Editing an antibody Fv against a cyanobacterial PepSY protein

The target is a PepSY domain-containing protein from Cyanophyceae: MSNPSSPTSATSAPEVGTPVDRLSDFVGARAGQAENAIQERGYRFVKADNSSGDAVYSYWQEIDTQYCVVIRTAEGRYDSIIYNGAAGNCQP

The starting Fv (each chain numbered sequentially, H: for heavy and L: for light, with target residues unprefixed): VH: EVKLVESGGDLVKPGGSLKLSCAASGFTVSDYSMSWVRQTPDKRLEWVATIYRSGGSTYYPDSVKGRFTISRDNAKNTLYLQIDSLKSEDTAIYFCARKNLNKGMDYWGQGTSVTVSS VL: DIVMTQSPATLSVTPGDRVSLSCRASQTIIAFLHWYQQKSHESPRLLIKFASTLMSGIPSRFSGSGSGSDFTLSINSVEPEDVGVYYCQNDFRFPYTFGGGTKLEIK

Modelled complex:
């Protein structure tokens, strides 16, 4: 059950909390209407977390880099889109 | 230029009420989430209310829930905080603040002083 | 409620010193943490959003780091104009609590 070697992409991930420039135009967009567009930009949905009570936190993998991205949704709109480190941070 | 100006702070007795105002210019208040944050005499900051931009959902910590009401008047571009059943621990400088998408509270007013004393 | 604990309460420094201010959250907040500076007789000013991103116009001597529950604000060469109180804030979940602040003063 060997794993294929992943290509080396970047030597270091953006610091956790760094805004995701490639998705900056989705800040303010209605959740659910933009999901297909985000996927077409090379992001794969991993999971959502509703435990905060006033916001939903969704985790997306940036496919070409393997970096984890967190999108906070409040009032049905994406209000923050930031990096959350390496791929393992998307999968608890 | 984004500017926020609070007013309406006063000296009041316990059990009293005040209505604080925050006049906004340089942006439309209904396009942003708006918050009130108070600073007590010991210099601690406490978030006390938020009104979300769409729908107008409001949120409060337990320390003020049921006594404080955040609202806005879009025609006047003004945010309000109604503070009822005042207690001595409500003595503070009250700031209004704008919360921008993908940021924290990026603009703050100068504050208005509320003193609750018998 | 998420408790934000800042240390030390006060830093007395000489201009040119490198300083670090600590902020600890009682549970993970990922990087939904902001740093504010408040100078004497002024309102708070947003310095750093999401733990590490400097706001426009903030001098490059300021930096932020950390994620999860442990965060640091650093000033690599303190200037006299940096005197004030520094607050961290949980922006992860209601209620959006602030730390107690760290007062930076010049000897």
């Amino acid at each position: 059950m060997s794993n294929p070697s992943s290509p080396t992409s970047a030597t270091s991930a953006p610091e956790v909390g760094t805004p995701v420039d490639r998705l900056s135009d989705f800040v303010g967009a209605r959740a659910g209407q933009a999901e297909n567009a985000i996927q077409e930009r090379g992001y794969r949905f991993v999971k959502a977390d509703n435990s905060s009570g006033d916001a939903v936190y969704s985790y997306w993998q940036e496919i070409d880099t393997q970096y984890c991205v967190v999108i906070r949704t409040a009032e049905g709109r994406y209000d923050s889109i930031i990096y959350n480190g390496a791929a393992g941070n998307c999968q608890p | 230029e984004v500017k926020l100006v609070e007013s309406g702070g006063d000296l009041v007795k316990p059990g009293g009420s005040l209505k604080l105002s925050c006049a906004a210019s340089g942006f439309t208040v209904s396009d942003y989430s708006m918050s009130w944050v108070r600073q007590t005499p010991d210099k601690r900051l406490e978030w006390v209310a938020t009104i979300y931009r769409s729908g107008g959902s409001t949120y409060y910590p337990d320390s003020v829930k049921g006594r404080f009401t955040i609202s806005r008047d879009n025609a006047k571009n003004t945010l309000y905080l109604q503070i009822d059943s005042l207690k001595s621990e409500d003595t503070a400088i009250y700031f209004c603040a704008r919360k921008n998408l993908n940021k924290g509270m990026d603009y703050w007013g100068q504050g208005t002083s509320v003193t609750v004393s018998s | 409620d998420i408790v934000m604990t800042q240390s030390p309460a006060t830093l007395s420094v000489t201009p040119g010193d490198r300083v670090s201010l600590s902020c600890r959250a009682s549970q993970t907040i990922i990087a939904f943490l902001h740093w504010y500076q408040q100078k004497s007789h002024e309102s708070p000013r947003l310095l750093i959003k999401f733990a590490s991103t400097l706001m426009s116009g903030i001098p490059s001597r300021f930096s932020g780091s950390g994620s999860g529950s442990d965060f640091t604000l650093s000033i690599n060469s303190v200037e006299p104009e940096d005197v004030g109180v520094y607050y961290c804030q949980n922006d992860f979940r209601f209620p959006y609590t602030f730390g107690g602040g760290t007062k930076l003063e010049i000897k």

All structures and outcomes here are computed rather than measured, so every statement about binding is a prediction from a modelled interface.

Q: Round 1 makes H:Y52W/H:N102I/L:I30R. H:Tyr52 hydrogen-bonds to Asp54 and rests against Glu75. H:Asn102 touches Val27 and bonds to the backbones of Asp79 and Ile81, while L:Ile30 grazes Val16, Tyr59 and Asn84. What happens?

A: The predicted effect is strongly negative, and the starting design remains the parent sequence. The variant cannot be placed reliably on the target. Lost hydrogen bonding may contribute, but no single edit can be blamed.

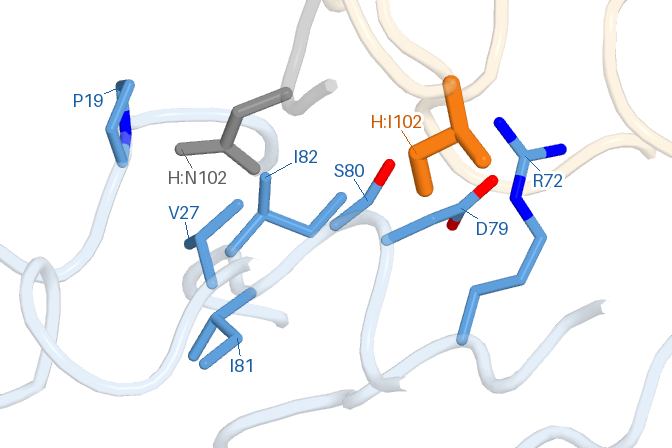
H:N102I laid onto the earlier pose near Val27, Asp79 and Ile81, with the old side chain gray, the new one orange and target residues blue. Here and below, any dashes link polar atoms that lie close in one sampled model; only those that persist from model to model count as bonds in the text.

Q: Round 2 tries H:N102V alone, replacing the amide beside Val27, Asp79 and Ile81 with a branched hydrocarbon. How does it fare?

A: Its predicted effect is negative. Valine lies against Asp79 without the former hydrogen bonds, and H:Leu101 loses Val27, although L:Arg93 gains a salt bridge to Asp49. Asparagine probably suits this exposed stretch of backbone better.

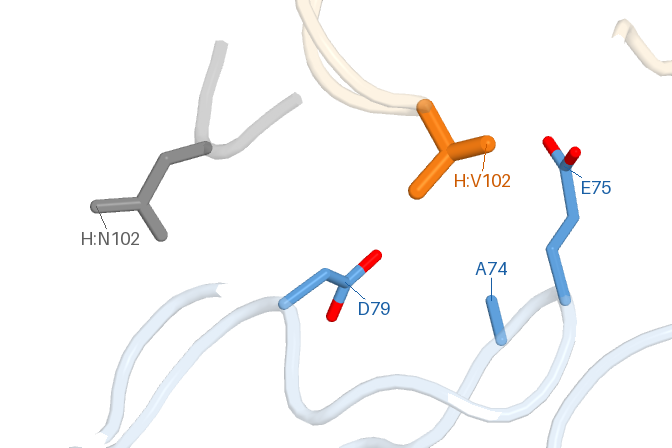
H:N102V near Ala74, Glu75 and Asp79, with the old binder laid onto the new pose.

Q: L:Phe50 covers Gly17, Ser80 and Ile82. L:Phe92 meets Tyr57 through packing and a backbone hydrogen bond, and L:Arg93 bonds to the Ser51 backbone and touches Ser52. What does round 3, L:F50Y/L:F92V/L:R93E, do?

A: It has a large negative predicted effect and yields no dependable pose. One possible cause is the charge reversal, which would put glutamate near the acidic Asp49.

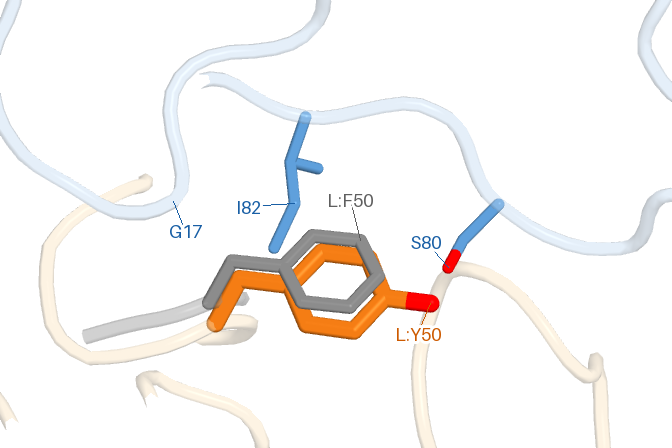
L:F50Y beside Gly17, Ser80 and Ile82.

Q: Round 4 introduces H:S57R/H:K103R/L:S52P. Neither H:Ser57 nor H:Lys103 touches the target consistently, and L:Ser52 rests on Glu15. What follows?

A: The predicted effect is positive, and this becomes the parent sequence. H:Arg103 forms a salt bridge with Asp54 and lies against Asp79 and Arg72, despite sharing the latter's charge. L:Pro52 touches Glu15 and Gly17, H:Arg57 has no steady partner, and H:Asn102 loses its bonds to Asp79 and Ile81. Arginine's broad guanidinium group plausibly reaches the acids better than lysine's amine, though the edits are not tested separately.

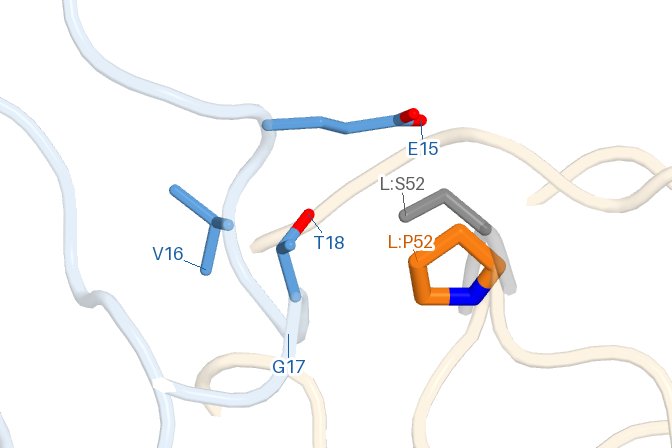
L:S52P alongside Glu15, Val16, Gly17 and Thr18.

Q: In round 5 the edits are L:A31K/L:R93K/L:F94N. L:Ala31 touches Val16, L:Arg93 pairs with Asp49 and hydrogen-bonds to Ser51, and L:Phe94 brushes Asp54. Better or worse?

A: The effect is predicted to be negative. L:Lys31 meets Gly17 and Ile82, L:Lys93 only rests on Ser52, and L:Asn94 skims Ser52 and Asp54. Losing arginine's links to Asp49 and Ser51 is a likely cost, even with the positive charge preserved.

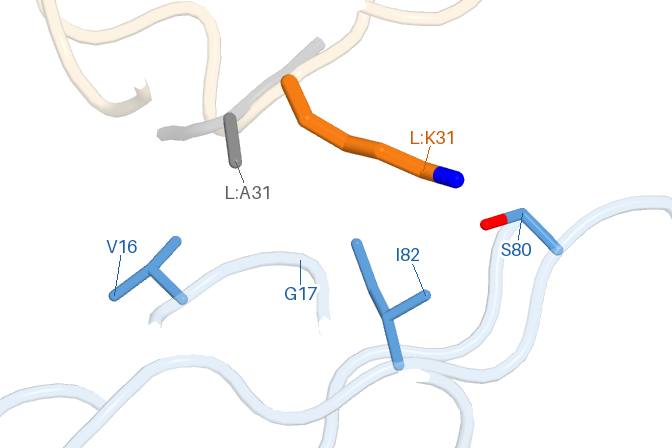
L:A31K with Val16, Gly17, Ser80 and Ile82.

Q: Round 6 tests H:N102D/H:R103Y/L:A31P. H:Asn102 now has a backbone hydrogen bond with Arg72, H:Arg103 engages Asp54, Arg72 and Asp79, and L:Ala31 sits against Val16. What is expected?

A: A strongly negative effect is predicted, with no trustworthy pose to inspect. Adding an acid while removing a base may be unfavorable so close to Asp54 and Asp79.

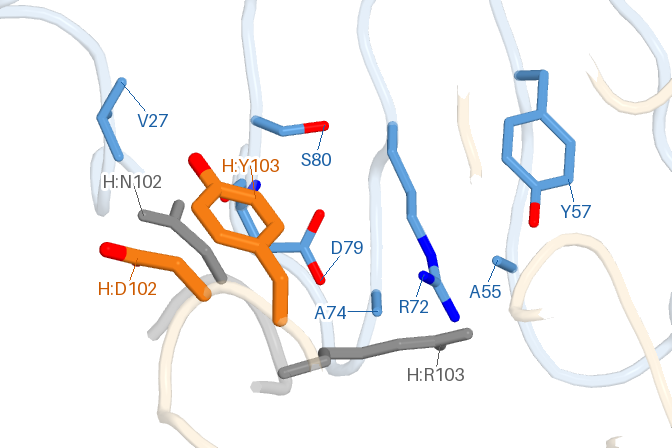
H:N102D/H:R103Y near Val27, Arg72 and Asp79.

Q: H:Ser33 just reaches Glu75, L:Phe32 nestles among Tyr57, Val70, Arg72 and Ile82, and L:Pro52 touches Glu15 and Gly17. How does round 7, H:S33K/L:F32L/L:P52L, turn out?

A: The predicted effect is negative by a wide margin, and the binder's placement is uncertain. Leucine may fail to cover the strand surface as a flat aromatic ring does, but the other edits could also matter.

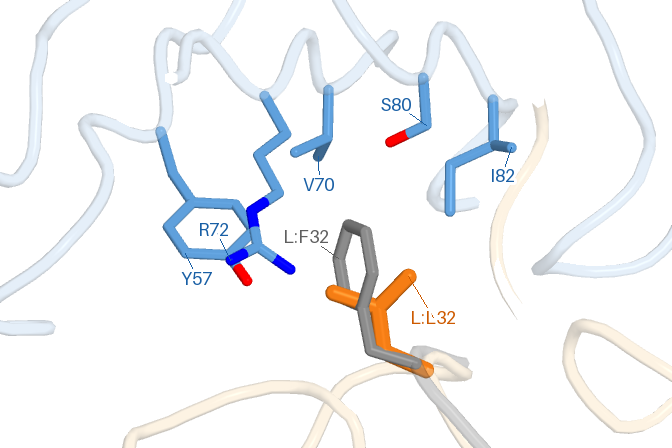
L:F32L among Tyr57, Val70, Arg72 and Ile82.

Q: Round 8 makes H:S33T/H:S54G/H:D106E. H:Ser33 and H:Ser54 lightly brush Glu75, and H:Asp106 has no lasting target contact. What results?

A: These edits have a positive predicted effect and join the parent sequence. None of the new residues steadily touches the target, so their contacts do not explain the gain. A change in loop shape is one possibility.

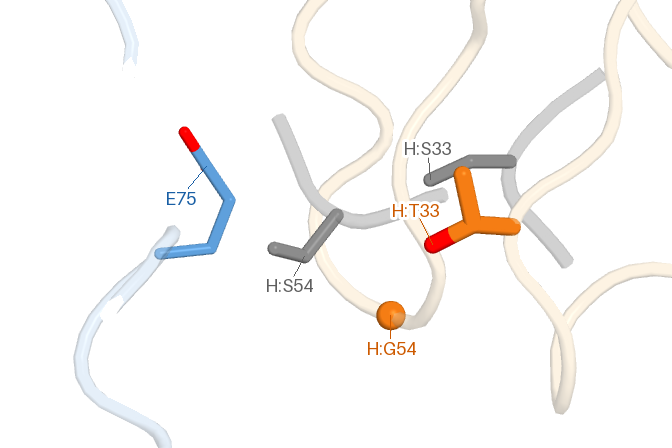
H:S33T/H:S54G shown with Glu75.

Q: Round 9 applies H:Y52R/H:R103K/L:P52S. H:Tyr52 hydrogen-bonds to Asp54 and Arg72 and touches Ala74 and Glu75. H:Arg103 now pairs with Asp79 beside Arg72, and L:Pro52 meets Glu15 and Gly17. Which way does it go?

A: The predicted effect is sharply negative. H:Arg52 forms a salt bridge with Asp54 but lacks tyrosine's contacts with Arg72 and Ala74. H:Lys103 disengages, and L:Ser52 only skims Glu15 and Val16. H:Tyr59 also loses its bond to Glu75. The new charge pair apparently cannot replace this network.

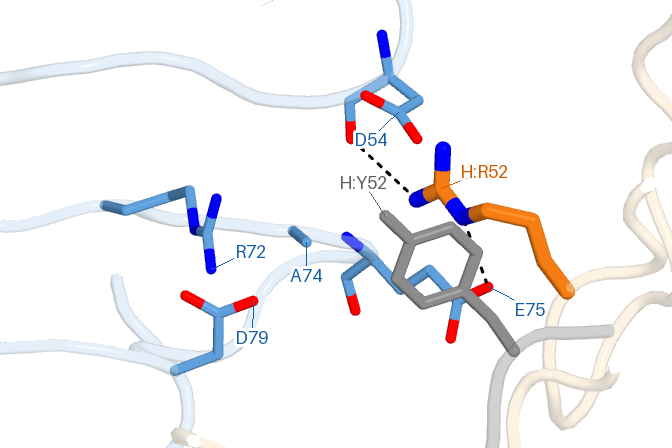
H:Y52R near Asp54, Arg72, Ala74 and Glu75.

Q: In the parent sequence, H:Arg57 forms a salt bridge with Glu75, H:Tyr59 hydrogen-bonds to Glu75 and touches Asp54, and H:Asn102 rests on Val27. What comes of round 10, H:R57H/H:Y59D/H:N102H?

A: Its predicted effect is strongly negative. H:His102 still meets Val27, but H:His57 and H:Asp59 have no steady partners. Histidine is shorter than arginine and mostly neutral, and aspartate is probably repelled by Asp54 and Glu75.

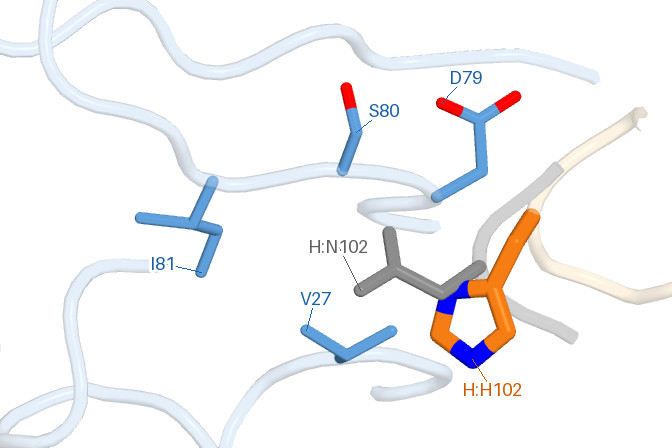
H:N102H beside Val27, Asp79, Ser80 and Ile81.

Q: Round 11 combines H:R103K/L:I30L/L:P52S. H:Arg103 contacts Arg72 and Asp79, L:Ile30 grazes Val16, Tyr59 and Asn84, and L:Pro52 lies against Glu15 and Gly17. What is the result?

A: A negative effect is predicted. L:Leu30 reaches Val70, and L:Ser52 keeps Glu15 and bonds to the Val16 backbone, but H:Lys103 again makes no steady contact. The lost Asp79 salt bridge may outweigh these gains, although its role is not isolated.

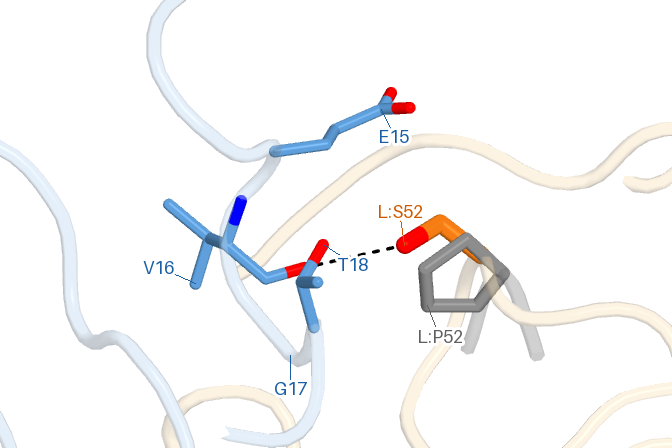
L:P52S next to Glu15, Val16, Gly17 and Thr18.

Q: Round 12 makes only H:N102S, shortening a polar side chain that touches Val27. What does that do?

A: The predicted effect is negative. Serine makes only glancing contact with Val27, Asp79 and Ser80. Together with the valine result, this suggests that both the reach and the polarity of asparagine matter.

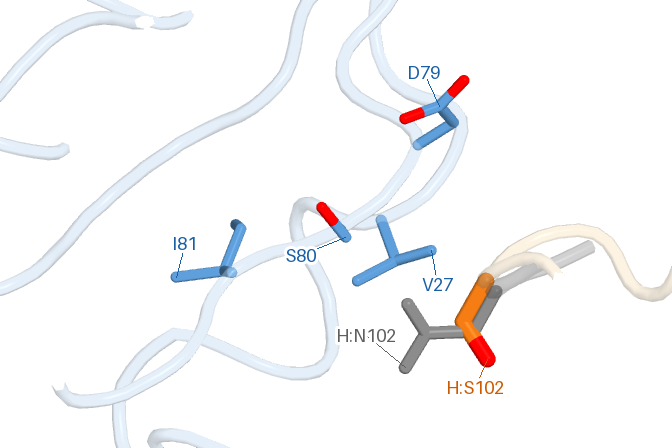
H:N102S with Val27, Asp79, Ser80 and Ile81.

Q: Round 13 tries L:F92Q/L:R93S/L:Y96H. L:Phe92 lies on Tyr57, L:Arg93 engages Asp49, Ser51 and Ser52, and L:Tyr96 hydrogen-bonds to Asp54 and Arg72. How does the design respond?

A: The predicted effect is large and negative. L:Gln92 keeps the backbone bond with Tyr57 but loses the packing, while L:Ser93 and L:His96 scarcely reach the target. Their side chains are probably too short to maintain the polar links, and a new salt bridge from L:Asp91 to Arg72 does not compensate.

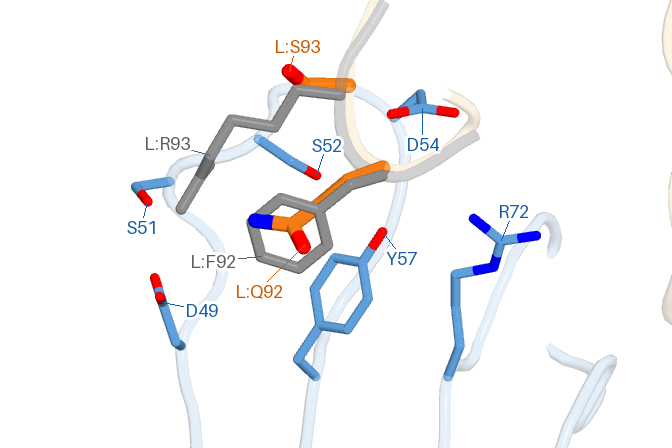
L:F92Q/L:R93S near Asp49, Ser51, Ser52 and Tyr57.

Q: H:Arg53 sits near the like-charged Arg77, L:Phe92 contacts Tyr57, and L:Tyr96 bonds to Asp54 and Arg72. What happens in round 14, with H:R53N/L:F92V/L:Y96N?

A: The combination has a strongly negative predicted effect. H:Asn53 brushes Glu75 and L:Val92 retains the Tyr57 contacts, but L:Asn96 loses touch with the target and L:Arg93 no longer pairs with Asp49. These losses seem to exceed any relief of repulsion at Arg77.

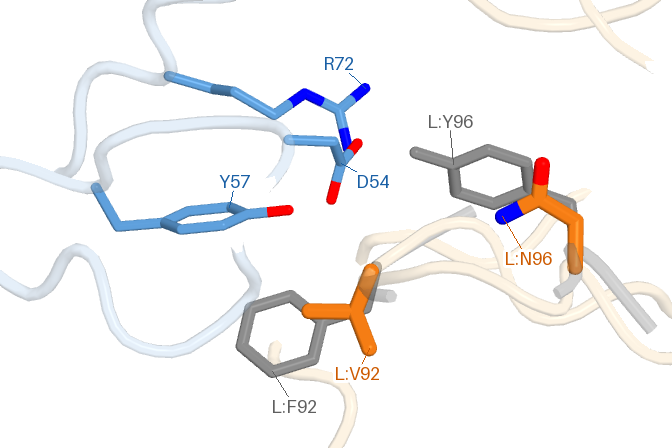
L:F92V/L:Y96N with Asp54, Tyr57 and Arg72.

Q: Round 15 brings H:R57H/H:R103Y/L:F94W. H:Arg57 pairs with Glu75, H:Arg103 pairs with Asp79 alongside Arg72, and L:Phe94 covers Gly53 and Asp54. What is the outcome?

A: The predicted effect is heavily negative. H:His57 hydrogen-bonds to Glu75 and L:Trp94 touches Asp54, while H:Tyr103 finds no steady partner. Giving up the arginine salt bridges is a plausible cause on this acidic surface.

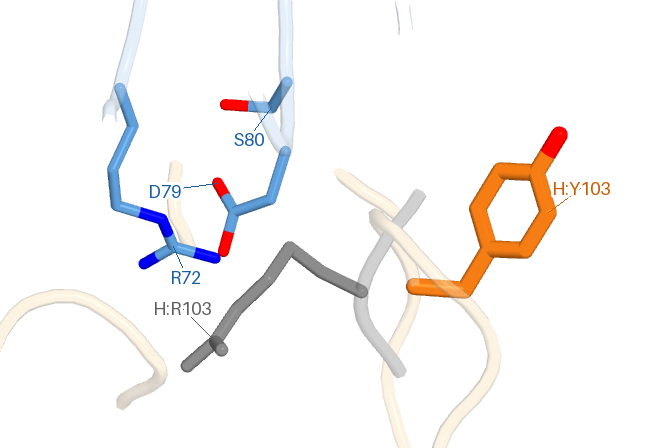
H:R103Y near Arg72, Asp79 and Ser80.

Q: Round 16 makes H:G104V alone. H:Gly104 has no consistent target contact. What does adding a side chain do?

A: The predicted effect is positive, and the edit is kept. Valine makes no steady target contact either, but H:Asn102 gains hydrogen bonds with Arg72 and the Asp79 backbone, and H:Arg103 adds a salt bridge to Asp54. L:Tyr96 loses its bond to Arg72. Replacing flexible glycine may hold the loop in a shape that presents its neighbors better.

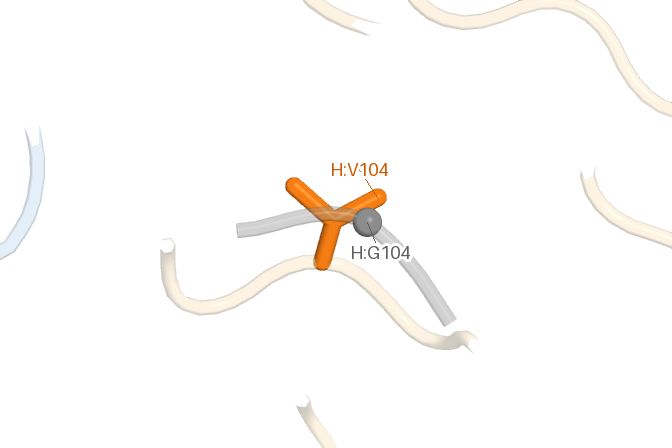
H:G104V, with no target residue close enough to be drawn.

The best design carries H:S33T/H:S54G/H:S57R/H:K103R/H:G104V/H:D106E/L:S52P. Relative to the start, the predicted effect is strongly positive, and the interface is modelled with confidence.

Its sequence: VH: EVKLVESGGDLVKPGGSLKLSCAASGFTVSDYTMSWVRQTPDKRLEWVATIYRGGGRTYYPDSVKGRFTISRDNAKNTLYLQIDSLKSEDTAIYFCARKNLNRVMEYWGQGTSVTVSS VL: DIVMTQSPATLSVTPGDRVSLSCRASQTIIAFLHWYQQKSHESPRLLIKFAPTLMSGIPSRFSGSGSGSDFTLSINSVEPEDVGVYYCQNDFRFPYTFGGGTKLEIK

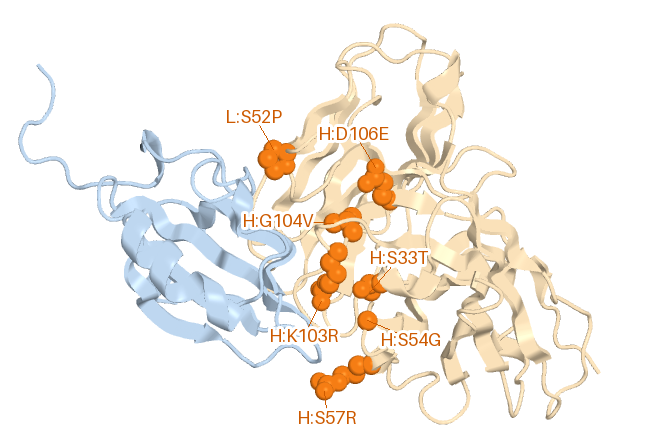
The final complex, with the target pale blue, the binder pale orange and side chains that differ from the start as orange spheres.

The predictions favor a binder that meets this target's acids with arginine and tyrosine. H:Arg103 pairs with Asp54 and Asp79, H:Arg57 with Glu75, and L:Arg93 with Asp49. H:Tyr52 and L:Tyr96 hydrogen-bond to Asp54, and H:Tyr59 to Glu75. Aromatic rings at L:Phe32, L:Phe50 and L:Phe92 cover the strand surface around Tyr57, Val70 and Ile82, while compact L:Ala31 and L:Pro52 fit against the loop from Glu15 to Gly17.

The clearest preferences, from single edits, are H:Asn102 over valine or serine, and H:Val104 over glycine. Less certainly, the combined edits argue against replacing the salt-bridging arginines, even with lysine, placing acids near the target's own, or trading the interface aromatics for smaller side chains.